Engineer: The target is the ribosomal processing cysteine protease Prp from Lachnospiraceae: MMTKIKITNVPGYCHIRIEGHAGYGFANLLPEGNDIVCAAISVLGQTAAQCIMDMSEAGKVGIKEMTIKDALIDIKAIPKQIHKSELDIMVKTIKTGYELLAKAHPAYISLGWET

The starting minibinder is: MRLIRELGEKLDNAEDAEERRAVLEAFRKALETLRADIKSGKITGEAAEEEAEDLEFRIEQNFKELDEEQ

A model of the two together, with the target as the first chain:
Amino acid sequence: MMTKIKITNVPGYCHIRIEGHAGYGFANLLPEGNDIVCAAISVLGQTAAQCIMDMSEAGKVGIKEMTIKDALIDIKAIPKQIHKSELDIMVKTIKTGYELLAKAHPAYISLGWET
Amino acid sequence: MRLIRELGEKLDNAEDAEERRAVLEAFRKALETLRADIKSGKITGEAAEEEAEDLEFRIEQNFKELDEEQ
């Protein structure tokens, strides 16, 4: 099963969408090896979500969408103008993590990056 | 996504609060046009409705941010 990750990072608007056919990392018994990849996908996605929630609590971003389900993470965040760089760096860090993972496991991960 | 990208670019280029307000007001009118086109069926699809909702949220947040700076 392939997980599809699409990250849109345009000036002042971020959309991260992570979707797959099986639940992310925590809910499913998978063959050895698949559990490790699913866990990596899940940790990166949940890290992005938690960082954005922390930034929102600090008054730095507005959250339009925050969906976290077994088969779907869907996040839309709009930073305040003065905090754009903080969100941008975090999003690029997450994108890099998924790039490394997709390179190591191309049969499991498809990454789209739109700027 | 075109309107959302364009708004972000214009906000980045605005030099002061007056210019940012003018940009936001222009895009509020663009949102009205988009919604009219969706309602009339000239533009259809989930992506257009999603952009309208996201654009509205972003415009409202940016107006609020401007008001807090004053």

Analyst: Every structure and change in binding here is computed rather than measured.

Engineer: What does Ile4Asn do? The binder's Ile4, in helix 1, rests against the target's Tyr13.

Analyst: It is predicted to impair binding. Asn4 only grazes the target's Val10, and the binder's Met1 also leaves Tyr13. A polar amide probably covers that aromatic ring poorly.

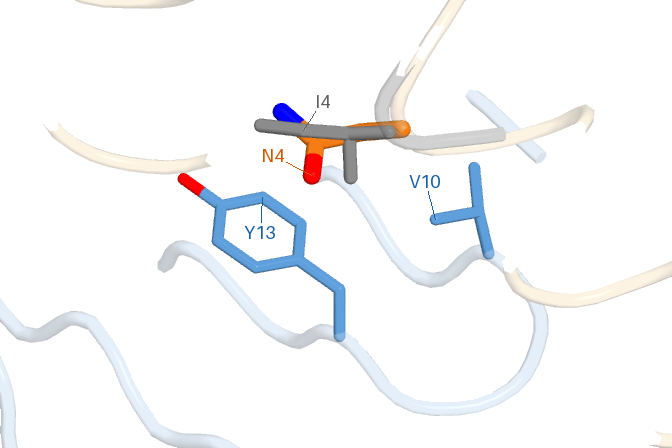
Ile4Asn near the target's Val10 and Tyr13, with the old side chain gray, the new one orange and target residues blue. Only one of the repeated predictions is pictured each time, with dashes for its possible hydrogen bonds; some don't hold up in repeat predictions, and the text doesn't count them.

Engineer: And Leu7Asn, in the same helix? Leu7 has no lasting contact with the target.

Analyst: The model finds this design more likely to bind, so it becomes the template. Asn7 makes no steady contact either, leaving the gain unexplained.

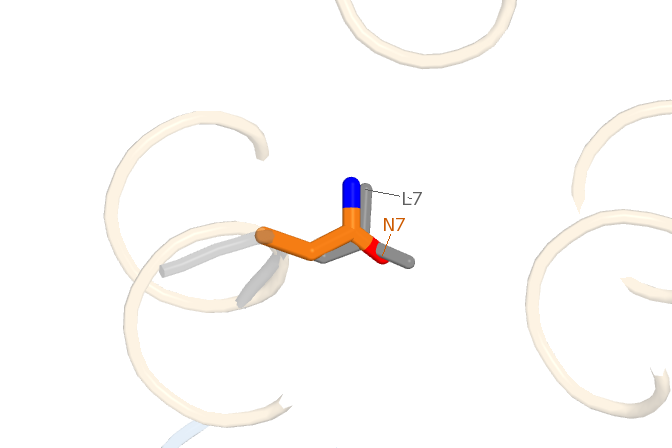
Leu7Asn, with no target residue close enough to draw.

Engineer: Next is Gln61Glu + Leu66Ile, in helix 3. Gln61 hydrogen-bonds to the target's backbone at Gly62 and Ile78 and leans on Ile78; Leu66 has no steady partner.

Analyst: The pair is predicted to be neutral, and the template stays. Glu61, unable to donate hydrogen bonds as an amide does, just brushes those residues, while Ile66 stays clear. Those backbone bonds may be dispensable.

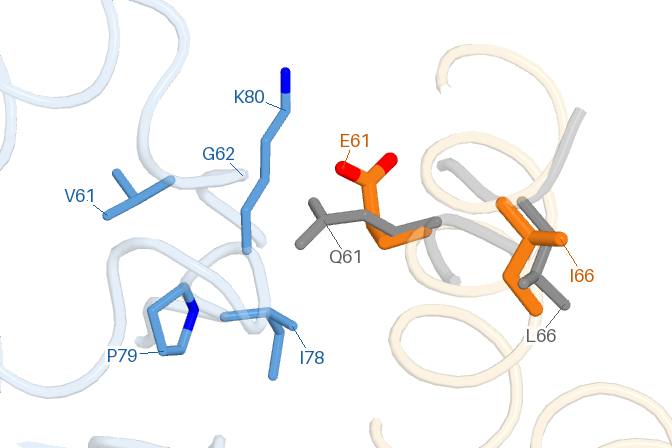
Gln61Glu + Leu66Ile with the target's Gly62, Ile78 and Lys80.

Engineer: What about Met1Trp + Glu68Tyr? Met1 lies against the target's Thr8, Val10 and Tyr13, and Glu68 forms a salt bridge with its Lys80.

Analyst: Together they are predicted to weaken binding greatly, and no reliable pose emerges. Tryptophan may be too bulky, or the lost charge pair may matter.

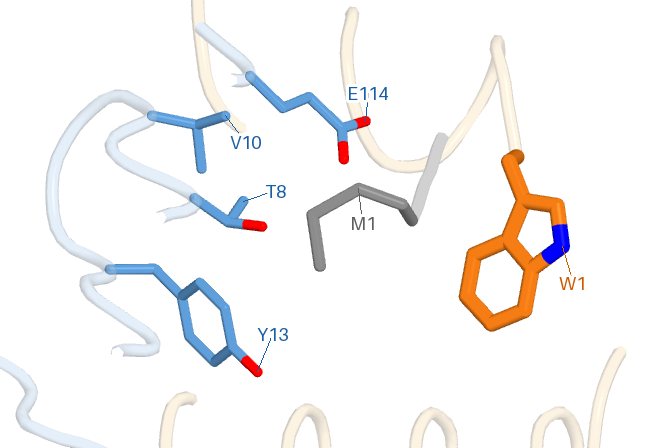
Met1Trp laid onto the template's pose, near the target's Thr8, Val10 and Tyr13.

Engineer: How does Met1Lys + Phe57Leu fare? Met1 has that same patch, and Phe57, in helix 3, covers the target's Gly62, Ile63, Lys64 and Ile78.

Analyst: It scores far below the template, with no dependable placement. Charging one nonpolar contact and shrinking another could each be costly.

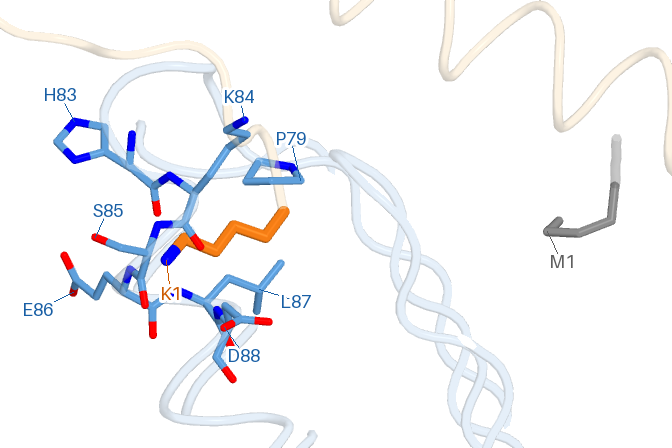
Met1Lys laid onto the template's pose, with the target's Pro79 and His83 through Asp88.

Engineer: Take Glu50Lys + Glu53Arg. These helix 3 glutamates pair with the target's Lys76 and Lys64, respectively.

Analyst: By the model, the variant is much less likely to bind, and its position is uncertain. Two positive side chains facing two lysines would plausibly turn attraction into repulsion.

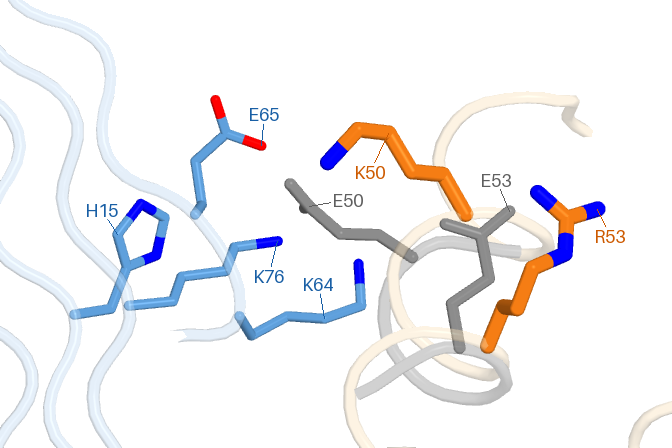
Glu50Lys + Glu53Arg laid onto the template's pose, near the target's Lys64 and Lys76.

Engineer: And Phe27Lys? Phe27 sits in helix 2, without steady target contact.

Analyst: That substitution is predicted to be strongly deleterious, leaving no trustworthy pose. Interface contacts don't explain it; perhaps the ring supports the binder's own core, where a charge would be unwelcome.

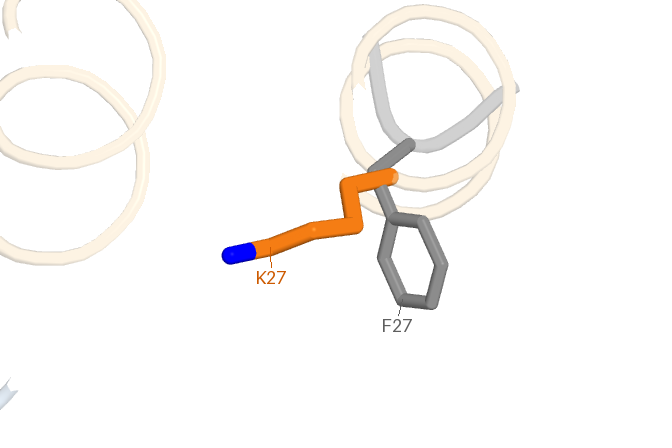
Phe27Lys laid onto the template's pose, with no target residue close enough to draw.

Engineer: Leu24 is also in helix 2, with no regular target partner. What does Leu24Asn do?

Analyst: It scores level with the template, which is kept. Asn24 stays off the target too. The binder's Glu65 gains a backbone hydrogen bond to the target's Ile82 while Gln61 stops leaning on Ile78, changes that may offset each other.

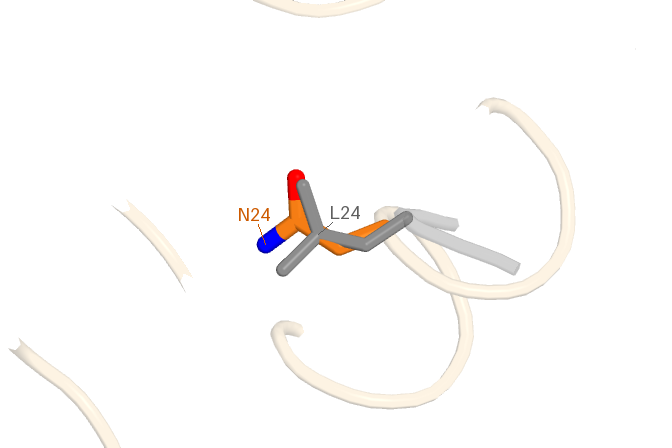
Leu24Asn, with no target residue near enough to show.

Engineer: Now Asp54Glu + Arg58Val, in helix 3. Asp54 hydrogen-bonds to the target's Tyr13 and bridges to its Lys64 and Lys76, packing on Tyr13 and Lys76 too. Arg58 binds the target's backbone at Pro11 and Gly12 and touches Gly12 and Ile78.

Analyst: This is predicted to impair binding severely. Glu54 keeps Tyr13 and Lys76 but loses Lys64. Val58 touches Tyr13 and Ile78 but misses the Pro11–Gly12 loop, and Gln61 loses its backbone bonds. A longer acid or a short, branched side chain might fit poorly, but the trial cannot separate them.

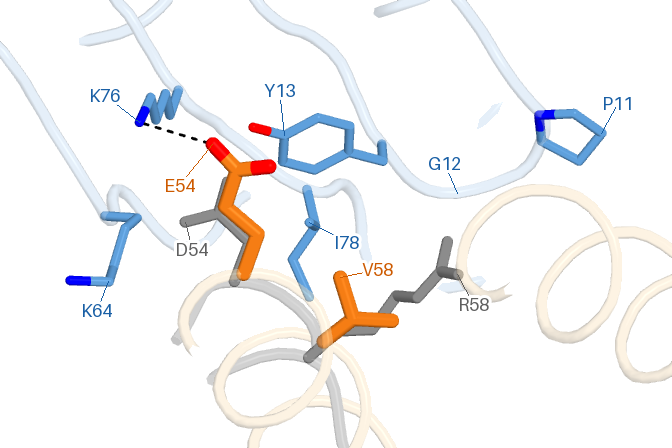
Asp54Glu + Arg58Val with the target's Gly12, Tyr13, Lys64, Lys76 and Ile78.

Engineer: What of Arg5Glu? Arg5, in helix 1, forms a salt bridge with the target's Glu114 and hydrogen-bonds to its Thr115 backbone.

Analyst: Predicted binding weakens sharply, and the model cannot place the binder with confidence. Glutamate probably repels Glu114, and it cannot donate that hydrogen bond.

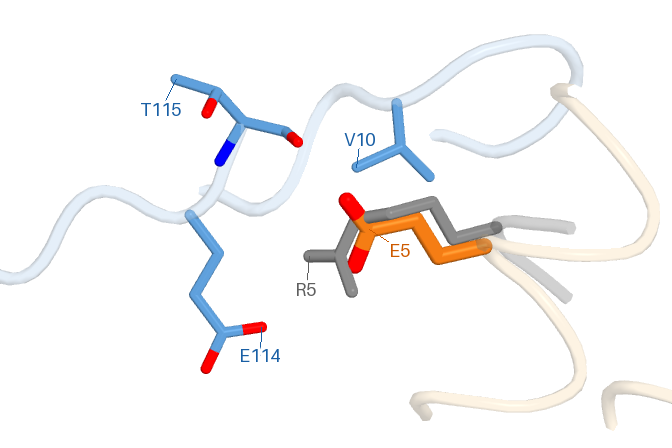
Arg5Glu near the target's Val10, Glu114 and Thr115.

Engineer: Consider Ile4Leu + Glu65Tyr. Ile4 touches the target's Tyr13; Glu65, in helix 3, rests on its Lys80 and bonds to its Gln81 backbone.

Analyst: The pair scores below the template. Leu4 still meets Tyr13. Tyr65 lies on the target's Pro79 and Lys80 and takes over the backbone bonds to Gly62 and Ile78, while Gln61 loses both those and its Ile78 packing. That exchange may be unfavorable, though Leu4 could contribute.

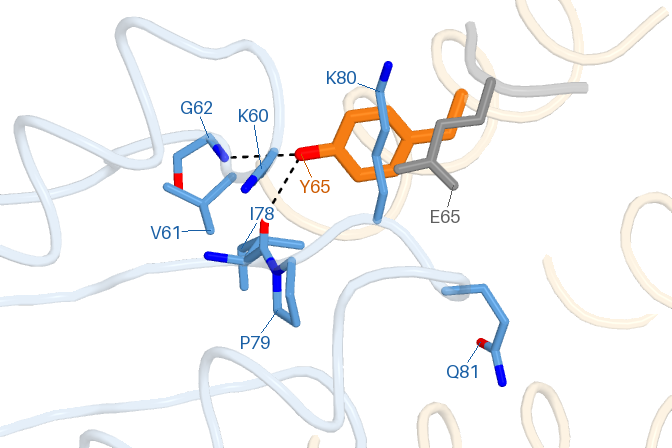
Glu65Tyr with the target's Gly62, Ile78, Pro79, Lys80 and Gln81.

Engineer: And Met1Ser + Gln61Met? Met1 covers the target's Thr8, Val10 and Tyr13, while Gln61 engages its Gly62 and Ile78.

Analyst: Binding becomes far less likely by the model, with no settled pose. Serine offers little nonpolar surface, and methionine lacks Gln61's polar tip; either could be responsible.

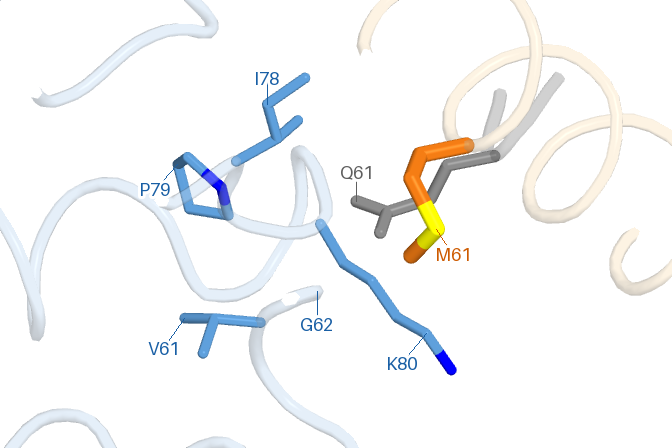
Gln61Met near the target's Gly62, Ile78 and Pro79.

Engineer: How about Arg58Phe + Gln61Ala? Arg58 holds the target's Pro11–Gly12 loop, Gln61 bonds to its Gly62 and Ile78 backbone, and both touch Ile78.

Analyst: They are predicted to be highly deleterious. Phe58 lies across Gly12, Tyr13 and Ile78, and the binder's Glu9 reaches Pro11. However, Ala61 loses contact and Asp54 no longer packs against Tyr13. The rigid ring may crowd Asp54, or alanine may leave a gap.

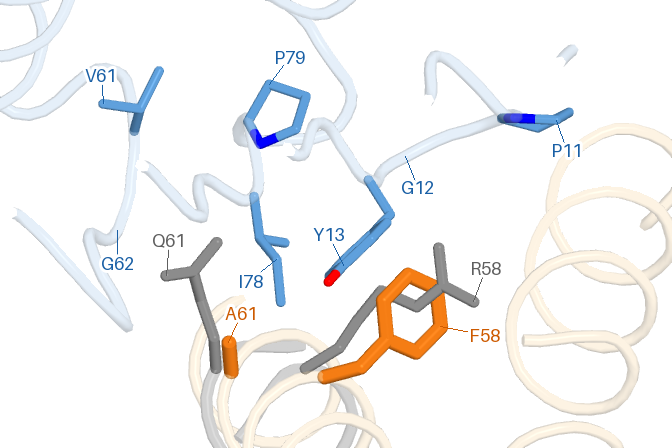
Arg58Phe + Gln61Ala with the target's Gly12, Tyr13, Gly62 and Ile78.

Engineer: What happens with Asp12Glu + Arg58Met? Asp12, in helix 1, pairs with the target's Lys84, and Arg58 has those loop bonds and the Ile78 contact.

Analyst: This is predicted to strengthen binding, and it becomes the template. Glu12 keeps the Lys84 salt bridge, Met58 lies across Gly12, Tyr13 and Ile78, and Glu9 meets Pro11. The backbone bonds from positions 58 and 61 disappear. Flexible methionine may fit better than valine or phenylalanine, but each came with another substitution, so the credit cannot be assigned.

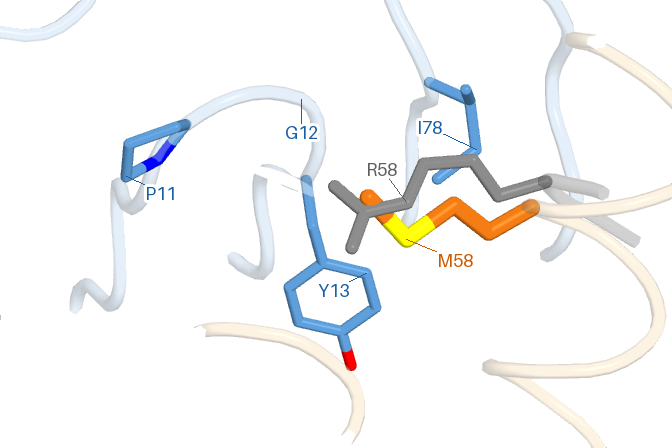
Arg58Met with the target's Pro11, Gly12, Tyr13 and Ile78.

Engineer: Next, Phe57Leu + Asn62Asp. Phe57 spans the target's Gly62, Ile63, Lys64 and Ile78, which the binder's Asn62 only skims at Ile78.

Analyst: The variant scores far below the template. Leu57 retains only Lys64, and Glu68 loses the target's Lys80, although Asp62 bonds to the target's Gln81 and Gln61 regains its backbone bonds. Both pairs containing Phe57Leu fare badly, suggesting that the broad ring matters.

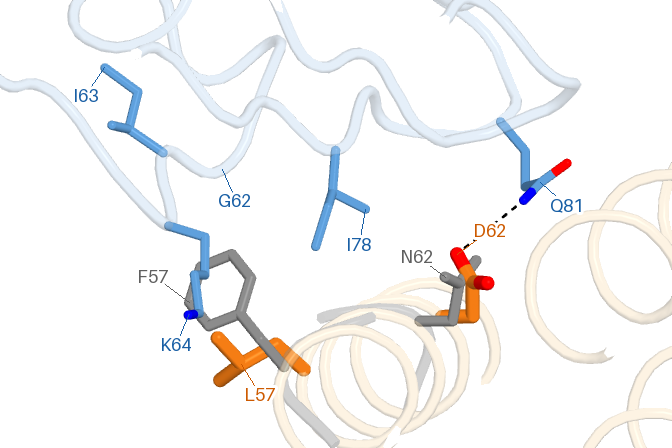
Phe57Leu + Asn62Asp with the target's Gly62, Ile63, Lys64, Ile78 and Gln81.

Engineer: And Glu50His + Asp54Glu? Glu50 pairs with the target's Lys76, and Asp54 engages its Tyr13, Lys64 and Lys76.

Analyst: The model predicts greatly impaired binding and gives no credible pose. Histidine removes a negative charge beside Lys76, and the longer Glu54 may again miss Lys64.

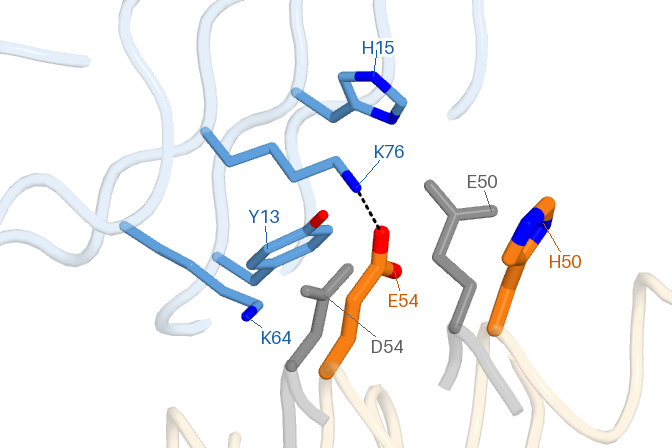
Asp54Glu + Glu50His near the target's Tyr13, His15, Lys64 and Lys76.

Engineer: Which design comes out best overall?

Analyst: The one carrying Leu7Asn + Asp12Glu + Arg58Met, which scores far above the start and has a confidently predicted interface: MRLIRENGEKLENAEDAEERRAVLEAFRKALETLRADIKSGKITGEAAEEEAEDLEFMIEQNFKELDEEQ

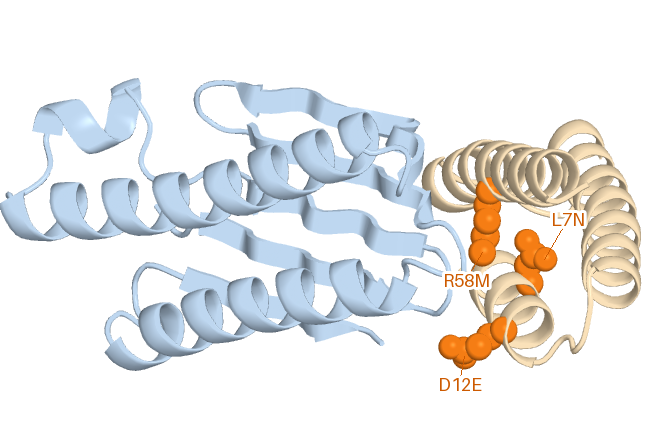
The whole final complex, with the target pale blue, the binder pale orange and side chains that differ from the start as orange spheres.

Engineer: So what does this target want from a binder?

Analyst: The predictions favor nonpolar contacts flanked by complementary charges, on helices 1 and 3. Met1, Ile4 and Met58 cover the target's Tyr13, while aromatic Phe57 spans its Gly62 to Lys64 and Ile78, with Gln61 alongside. Acids at binder positions 12, 50, 54 and 68 meet the target's lysines, with aspartate apparently preferred at 54, and Arg5 meets its Glu114. Asn7 is favored for reasons the contacts don't reveal.

The predictions argue against reversing the charge at 5, putting a polar amide at 4 or charging Phe27. Evidence from paired substitutions also discourages replacing Met1, shrinking Phe57, lengthening Asp54 and putting positive charges at 50 and 53. Backbone hydrogen bonds from positions 58 and 61 appear optional.